The target was a Rieske domain-containing protein from Saprolegniaceae: MFPLTKSPTPSSSRHDGATVMLWFDTFVSPESVVDAKLRMPDYEYTVTGYQRMKKRERIQLGTPVVVNGKKLAIFRHGARYYAMQQFCPHAGGDLALGDIEDIDNMLCITCPRHGFQFVLLSGDCLIGDAWKAEHYPVEARAALPDTPRTLFVGFPQLNCSLFYEEDF

The starting design was a 75-residue minibinder: PSLALIIALAILEVIRQVREARRERGEAPFVVAITIEDLDSDRSVTIRGRPVGPDDVEVELEFRDGDEVTIVDLN

Here is the predicted structure of the unmutated complex.
């Protein structure tokens, strides 16, 4: 259970002139996001001896949301939540369908299309700096007193594309 | 006006435009909750839209300054 607190980040000196943070309620319950840390996949053995997840029992780890005009996937590992652009910056593979692996103490999402791996916390691609996934902080909050907590995604600014693409 | 209020007013206009577009497409009214936090203080502005009927949405603003809360209903 995460406490709901408003606090500056440990490195919250302003940069780029930002003085606000915008928190969008996704209306996703924290419990509804599959916990990759506690997940025990149902595996079957292929004729070659590898384990694979059973097709019908495969668990999608990312929960898709659309907030601030952005298509994101929310991932959970234990008590921590991450938000990343849903579609891989390389070729648009659906990261919500990818596997989460711990690589050198970094939790990474592996794109199912070409296997590009992105650090959940930073968006960095493991094979180089040519690709980076957008990533955003996630907090569980009660939007109103006496309401269940939901996941909020934080942004430093309003997405201007909402004004040009859908509402003009 | 504060930056948070300016952003809140911009968000209210986006909400109006998105609601109109969704109504035109025959989509249900949406819920929304956005909190704009001042990084230099304990102040925030929260915008909430909730359905009160099949085509009707109430919008309210909540202004928070530490433990002090003011709620303004928008018609």
């Amino acid at each position: 259970m995460f406490p709901l607190t408003k606090s500056p980040t440990p490195s919250s000196s302003r940069h780029d002139g930002a003085t606000v943070m915008l928190w969008f309620d996704t209306f996703v319950s924290p419990e509804s996001v599959v916990d990759a840390k506690l997940r025990m996949p149902d595996y079957e053995y292929t004729v070659t001896g590898y384990q694979r997840m059973k097709k019908r029992e495969r668990i999608q780890l990312g929960t898709p949301v659309v907030v601030n005009g952005k298509k994101l996937a929310i991932f959970r590992h234990g008590a921590r939540y991450y938000a990343m652009q849903q579609f891989c910056p390389h070729a648009g593979g659906d990261l919500a369908l990818g596997d989460i692996e711990d690589i050198d103490n970094m939790l990474c999402i592996t794109c199912p299309r070409h296997g590009f791996q992105f650090v959940l916390l930073s968006g960095d691609c493991l094979i180089g700096d040519a690709w980076k996934a957008e990533h955003y902080p996630v907090e569980a909050r009660a939007a109103l007193p006496d309401t269940p907590r939901t996941l909020f995604v934080g942004f430093p600014q309003l997405n201007c594309s909402l004004f040009y693409e859908e509402d003009f | 006006p504060s930056l948070a209020l300016i952003i809140a007013l911009a968000i209210l206009e986006v909400i109006r435009q998105v609601r109109e577009a969704r109504r035109e497409r025959g989509e249900a009214p949406f819920v929304v909750a956005i909190t704009i936090e001042d990084l230099d203080s304990d102040r925030s502005v929260t915008i909430r839209g909730r359905p009160v009927g099949p085509d009707d949405v109430e919008v309210e603003l909540e202004f928070r300054d530490g433990d002090e809360v003011t709620i303004v209903d928008l018609n």

The site centred on a target strand, V20 to D25, which paired with the binder's first strand through backbone hydrogen bonds. The binder's helix covered target V20, L22, L158, L162 and F163, while its sheet reached target W23, R141, A143 and L144. None of these binders was made or assayed; all structures and binding effects are predictions. Each candidate was compared with the reference, the best design up to then.

The first candidate combined I7→V, L39→H and R48→K, and seemed in the prediction to bind far less strongly than the reference. V7 lost target L22, H39 gave up leucine's packing on target A18 through M21, and K48 lost the hydrogen bond to target A143's backbone. The binder shifted, and any of these losses could have contributed.

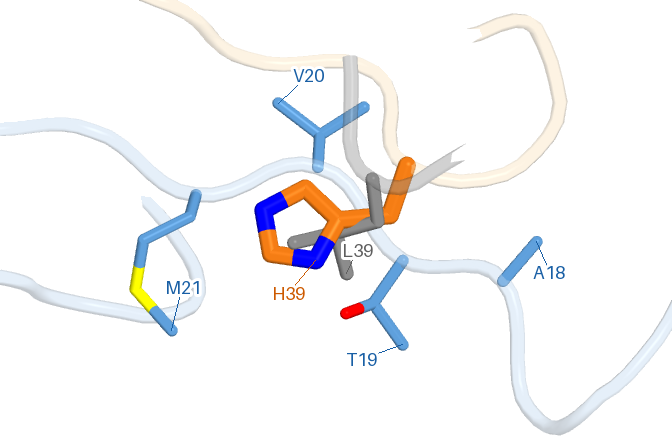
L39→H beside target A18 to M21, with the old side chain gray, the new one orange and the target blue. In every panel, a dashed line is a polar contact in that particular model; some don't hold up in repeat predictions, and the text doesn't count them.

With V18→H, E37→Q and S41→E, the predicted grip loosened. Neutral Q37 kept its backbone bond to target M21 but lost the salt bridge to target R141 and both contacts with target W23. Positions 18 and 41 made no steady contact, which pointed to the missing carboxylate.

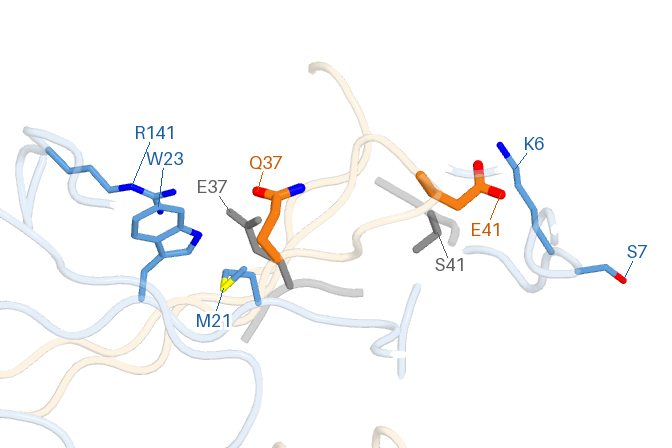
E37→Q and S41→E with target M21, W23 and R141.

The P1→M, T35→I candidate gained predicted affinity and became the reference. Binder M1 made no steady contact, but I35 kept threonine's backbone bond and added packing on target W23 and F152, aromatics that plausibly suited a nonpolar neighbour. The helix now engaged through L9 and E13 instead of L3 and I11, but it had done so in both earlier candidates too.

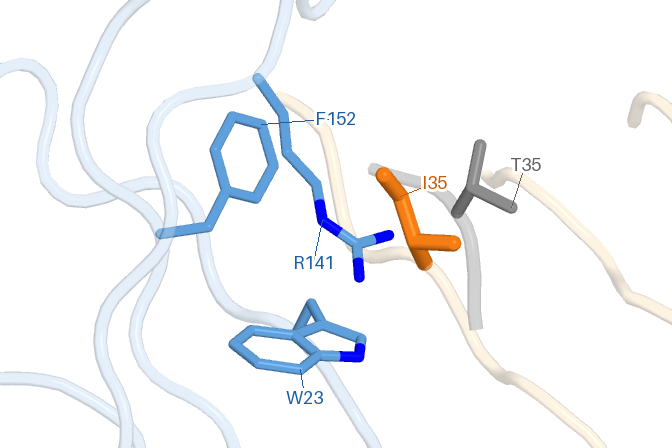
T35→I with target W23, R141 and F152, the old binder overlaid on the new pose.

The F63→Y, E68→F candidate appeared to bind much more weakly in the model. Neither position held a target contact before or after. The helix slipped back toward its original contacts, but why was unclear.

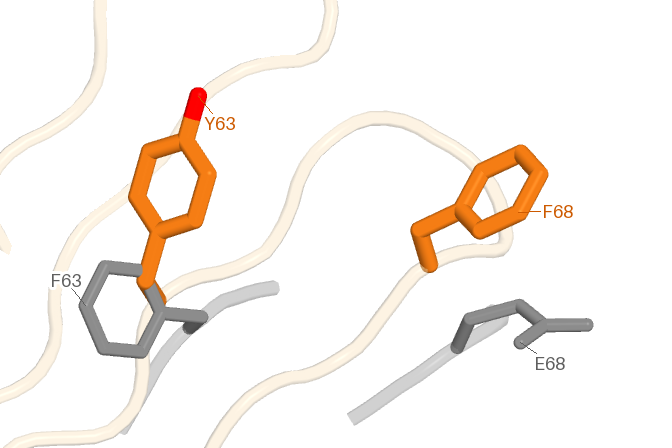
F63→Y and E68→F, the old binder overlaid on the new pose.

After L9→F and R43→I, the computed grip neither tightened nor loosened, and the reference stayed. F9 covered target L158 and F163 as leucine had, so the ring apparently added little. Position 43 remained off the interface.

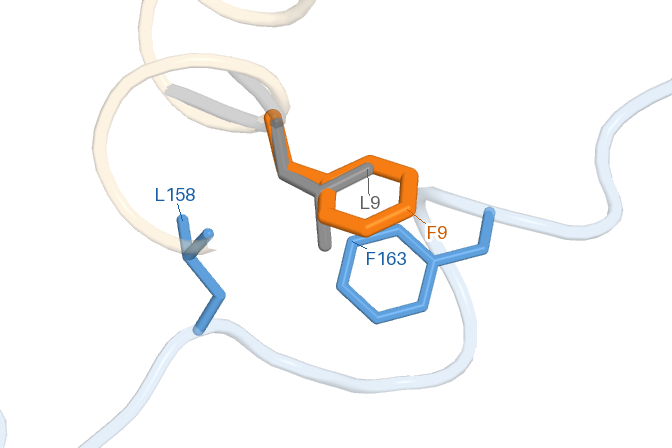
L9→F with target L158 and F163, the old binder overlaid on the new pose.

The E13→Q, A33→R, I34→L candidate lost predicted affinity. Yet each new residue touched more of the target: Q13 added L158 and F163, R33 formed a salt bridge with D25, and L34 added L22 and W23. Losses may have outweighed these, since position 33 left target F152 and binder L9 left target L158.

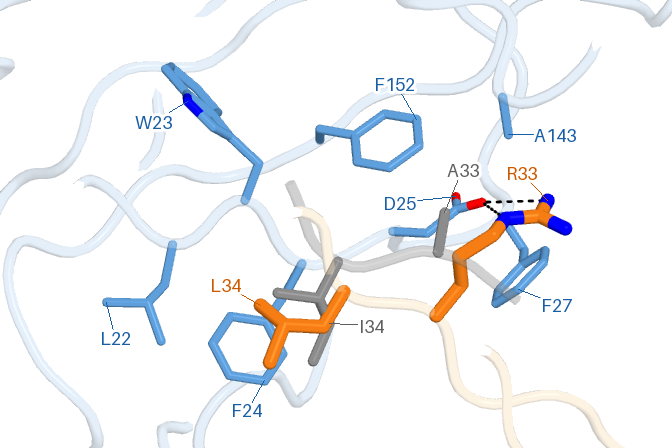
A33→R and I34→L with target L22 to D25, F27, A143 and F152.

With I35→L and R48→M, modelled binding seemed weaker. L35 traded target F152 for R141, suggesting that shape mattered as well as hydrophobicity. M48 still lay against target L144, but its side chain could not donate a hydrogen bond to target A143.

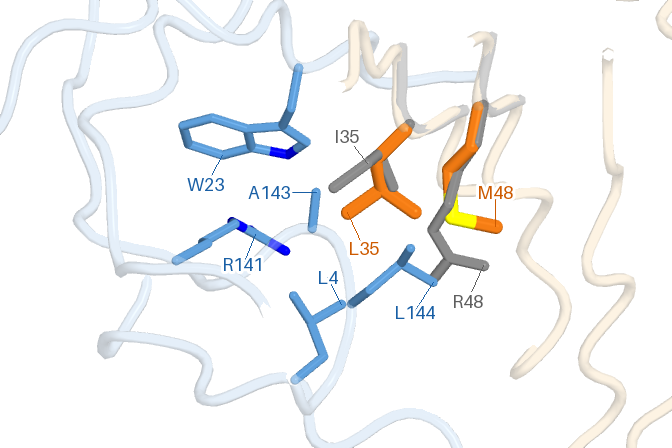
I35→L and R48→M with target W23, R141, A143 and L144, the old binder overlaid on the new pose.

I35→T with R48→Y loosened the predicted grip. Y48 preserved arginine's contacts, whereas T35 lost the packing on target W23 and F152, making the return to threonine the likelier cause.

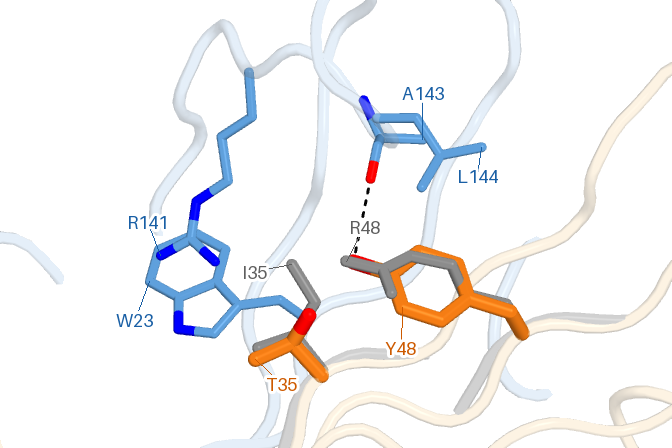
I35→T and R48→Y with target W23, R141, A143 and L144, the old binder overlaid on the new pose.

The A10→V, A21→L, E37→D candidate gained computed affinity and became the reference. V10 only grazed target L22 and L158, L21 met target F27 as alanine had, and the shorter D37 kept all of glutamate's interactions. Binder I35 also picked up target R141, and R48 packed against target A143. The fit may have become snugger, but no single substitution could be credited.

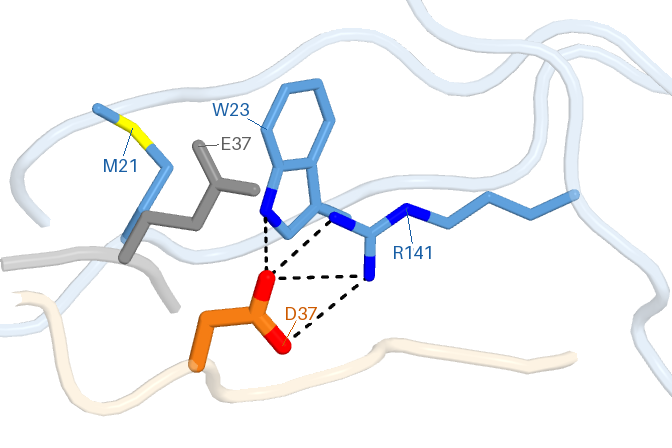
E37→D with target M21, W23 and R141.

The V10→W, L39→Q, D40→Q candidate was predicted to bind far less strongly. W10 gained packing on target L22 and F24, and Q40 on target T19, but polar Q39 lost leucine's hold on target T19 and V20. The pose moved and binder I36 also left V20, perhaps because the bulky tryptophan displaced the binder.

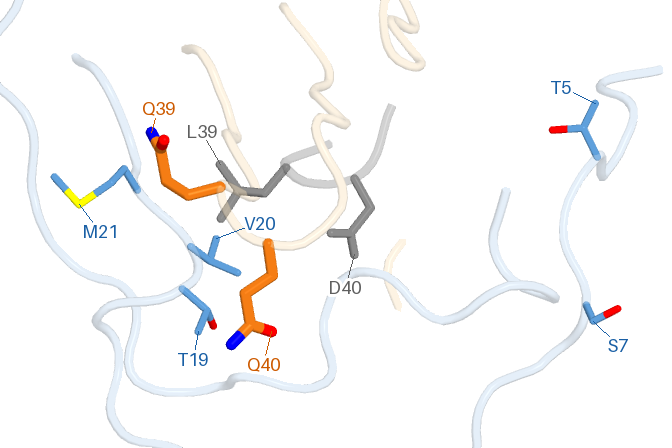
L39→Q and D40→Q with target T19, V20 and M21.

With L9→M and D38→I, the modelled grip was about unchanged, and neither substitution was kept. M9 touched target F163 as well as L158, while I38 only brushed target T19 and V20. Position 9 again appeared tolerant of another hydrophobic residue.

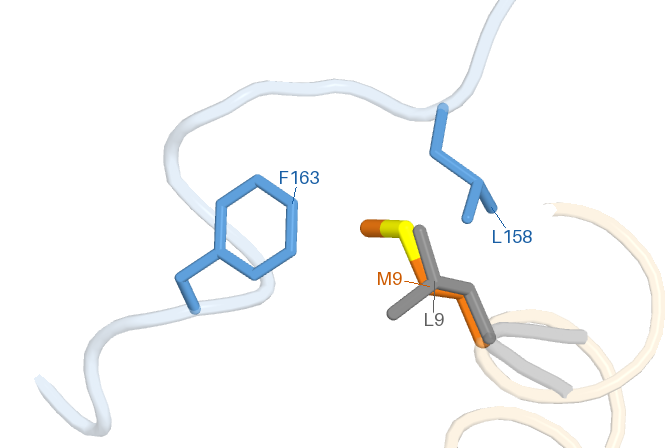
L9→M with target L158 and F163.

The R16→N, S41→D, R48→H candidate lost much of its predicted affinity. The shorter H48 retained target L144 but lost both packing and hydrogen bonding at target A143, and the pose shifted. That was the likeliest cause, since R16 had only skimmed target L162 and position 41 had no steady partner.

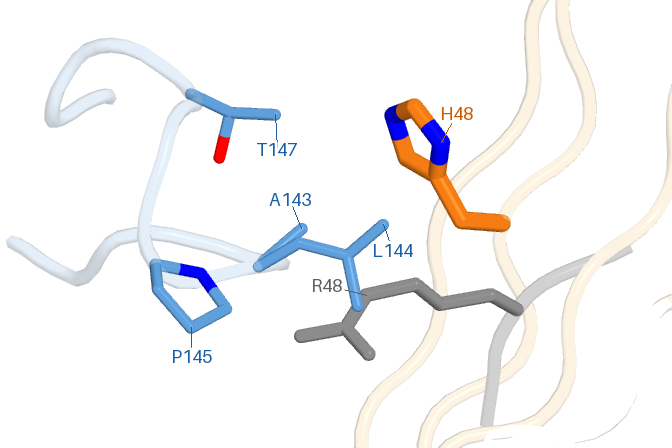
R48→H with target A143, L144, P145 and T147.

With I36→N, D40→Y and R43→F, predicted binding looked far weaker. The binder could not be placed reliably, so its new contacts were unknown. Of the replaced residues, only I36 had held the target, at V20 and L22, a nonpolar surface that would probably suit asparagine poorly.

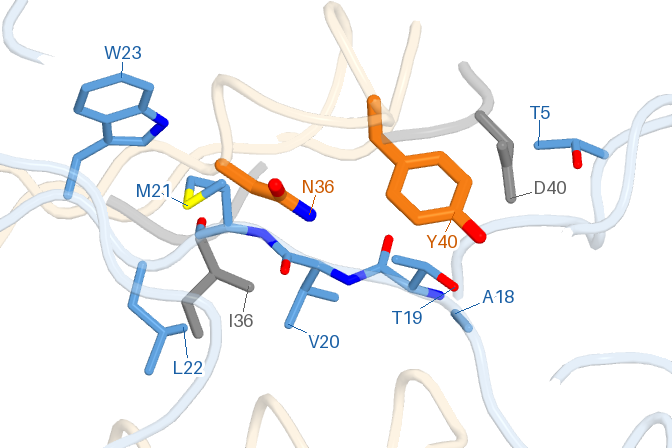
I36→N and D40→Y with target A18 to W23, the candidate overlaid on the reference pose.

L3→Y, D37→F and R43→I loosened the computed grip sharply. Y3 settled against target V20, but F37 lost the salt bridge to target R141 and the hydrogen bonds to target W23 and M21. Binder A33 also lost its backbone bond to target D25, suggesting that the paired strands had partly separated.

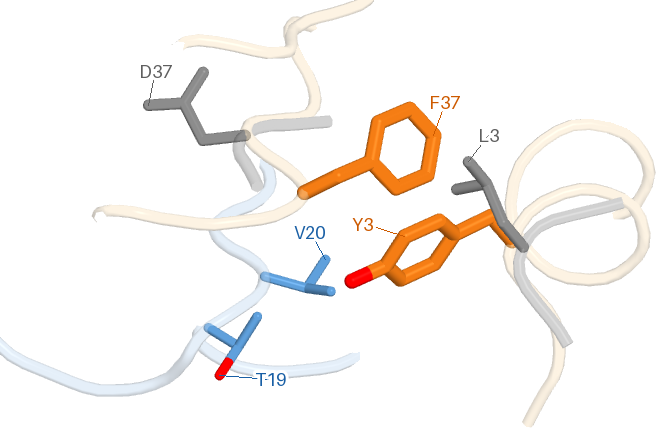
D37→F and L3→Y with target T19 and V20, the old binder overlaid on the new pose.

The D38→G, R43→L, E62→W candidate lost modelled affinity. W62 reached target L144, but the pose shifted, taking binder V31 off that residue and I35 off target W23 and R141. Glycine may also have made the pairing strand too flexible.

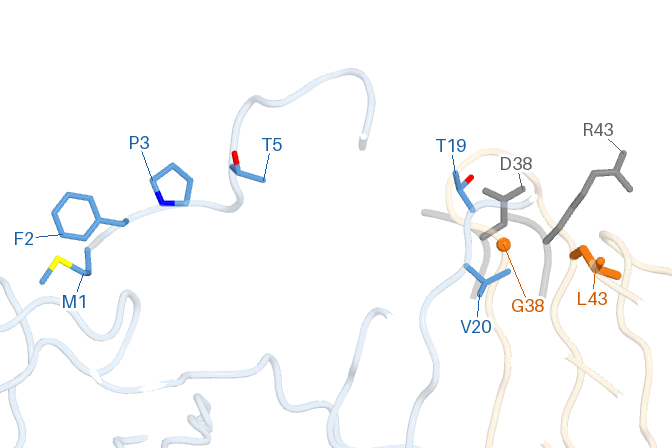
D38→G and R43→L with target M1 to P3, T5, T19 and V20.

The L3→M, E13→P, R64→K candidate was expected to bind much less strongly, and no dependable pose emerged. E13 had rested against target L158 and L162. Proline lacks the backbone hydrogen that a helix needs and probably distorted this one.

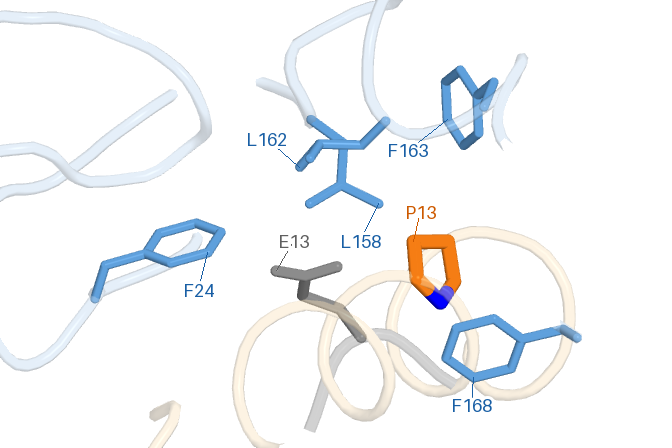
E13→P with target F24, L158, L162, F163 and F168.

After L5→E and V52→T, the predicted grip held about level, and the reference stayed. Neither position had a steady target contact, and a new backbone bond from binder M1 to target A18 brought no evident benefit.

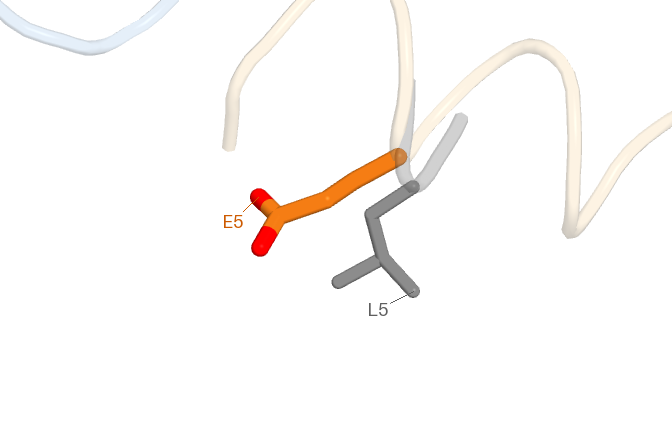
The binder around L5→E.

I35→T and R48→Y, tried again on the newer reference, cost predicted affinity. Y48 kept its contacts with target A143 and L144, while T35 lost packing on target W23, R141 and F152. As before, binder A33 also left target A143 and F152, suggesting that isoleucine helped seat this stretch of strand.

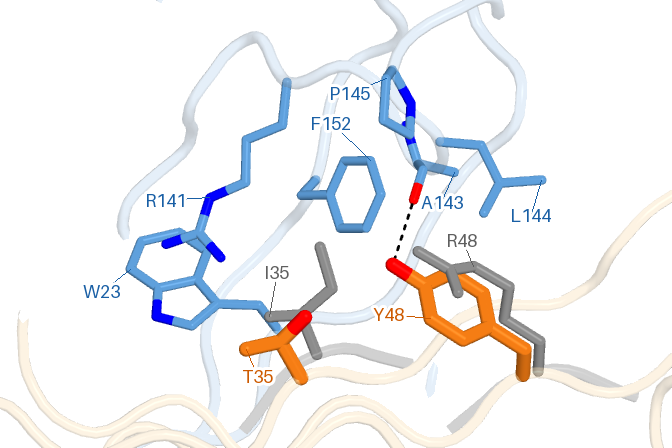
I35→T and R48→Y with target W23, R141, A143, L144 and F152.

The best design carried P1→M, A10→V, A21→L, T35→I and E37→D, and was predicted to bind far more strongly than the start, through a confidently modelled interface.

Its sequence was: MSLALIIALVILEVIRQVRELRRERGEAPFVVAIIIDDLDSDRSVTIRGRPVGPDDVEVELEFRDGDEVTIVDLN

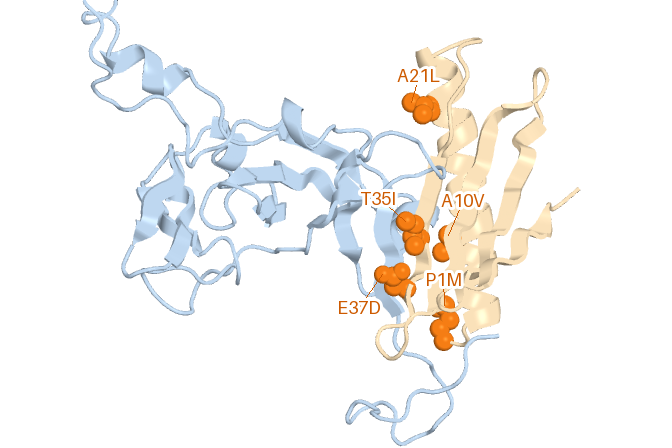
The final complex, with the target pale blue, the binder pale orange and the substituted side chains as orange spheres.

The predictions favored a binder whose positions 33, 35, 37 and 39 made backbone bonds to target D25, W23, M21 and T19. Side-chain preferences were inferred, because substitutions always came in groups. They pointed to a small residue at 33 and isoleucine at 35 against target F152, an acid at 37 for target R141 and W23, and aliphatic residues at 36 and 39 over target V20. Position 48 appeared to need a long hydrogen-bond donor, such as arginine, to reach the backbone of target A143. On the helix, position 9 accepted leucine, phenylalanine or methionine against target L158. The predictions argued against polar residues at 35, 36 or 39, an uncharged residue at 37, proline within the helix, and extra contacts bought at the expense of existing packing.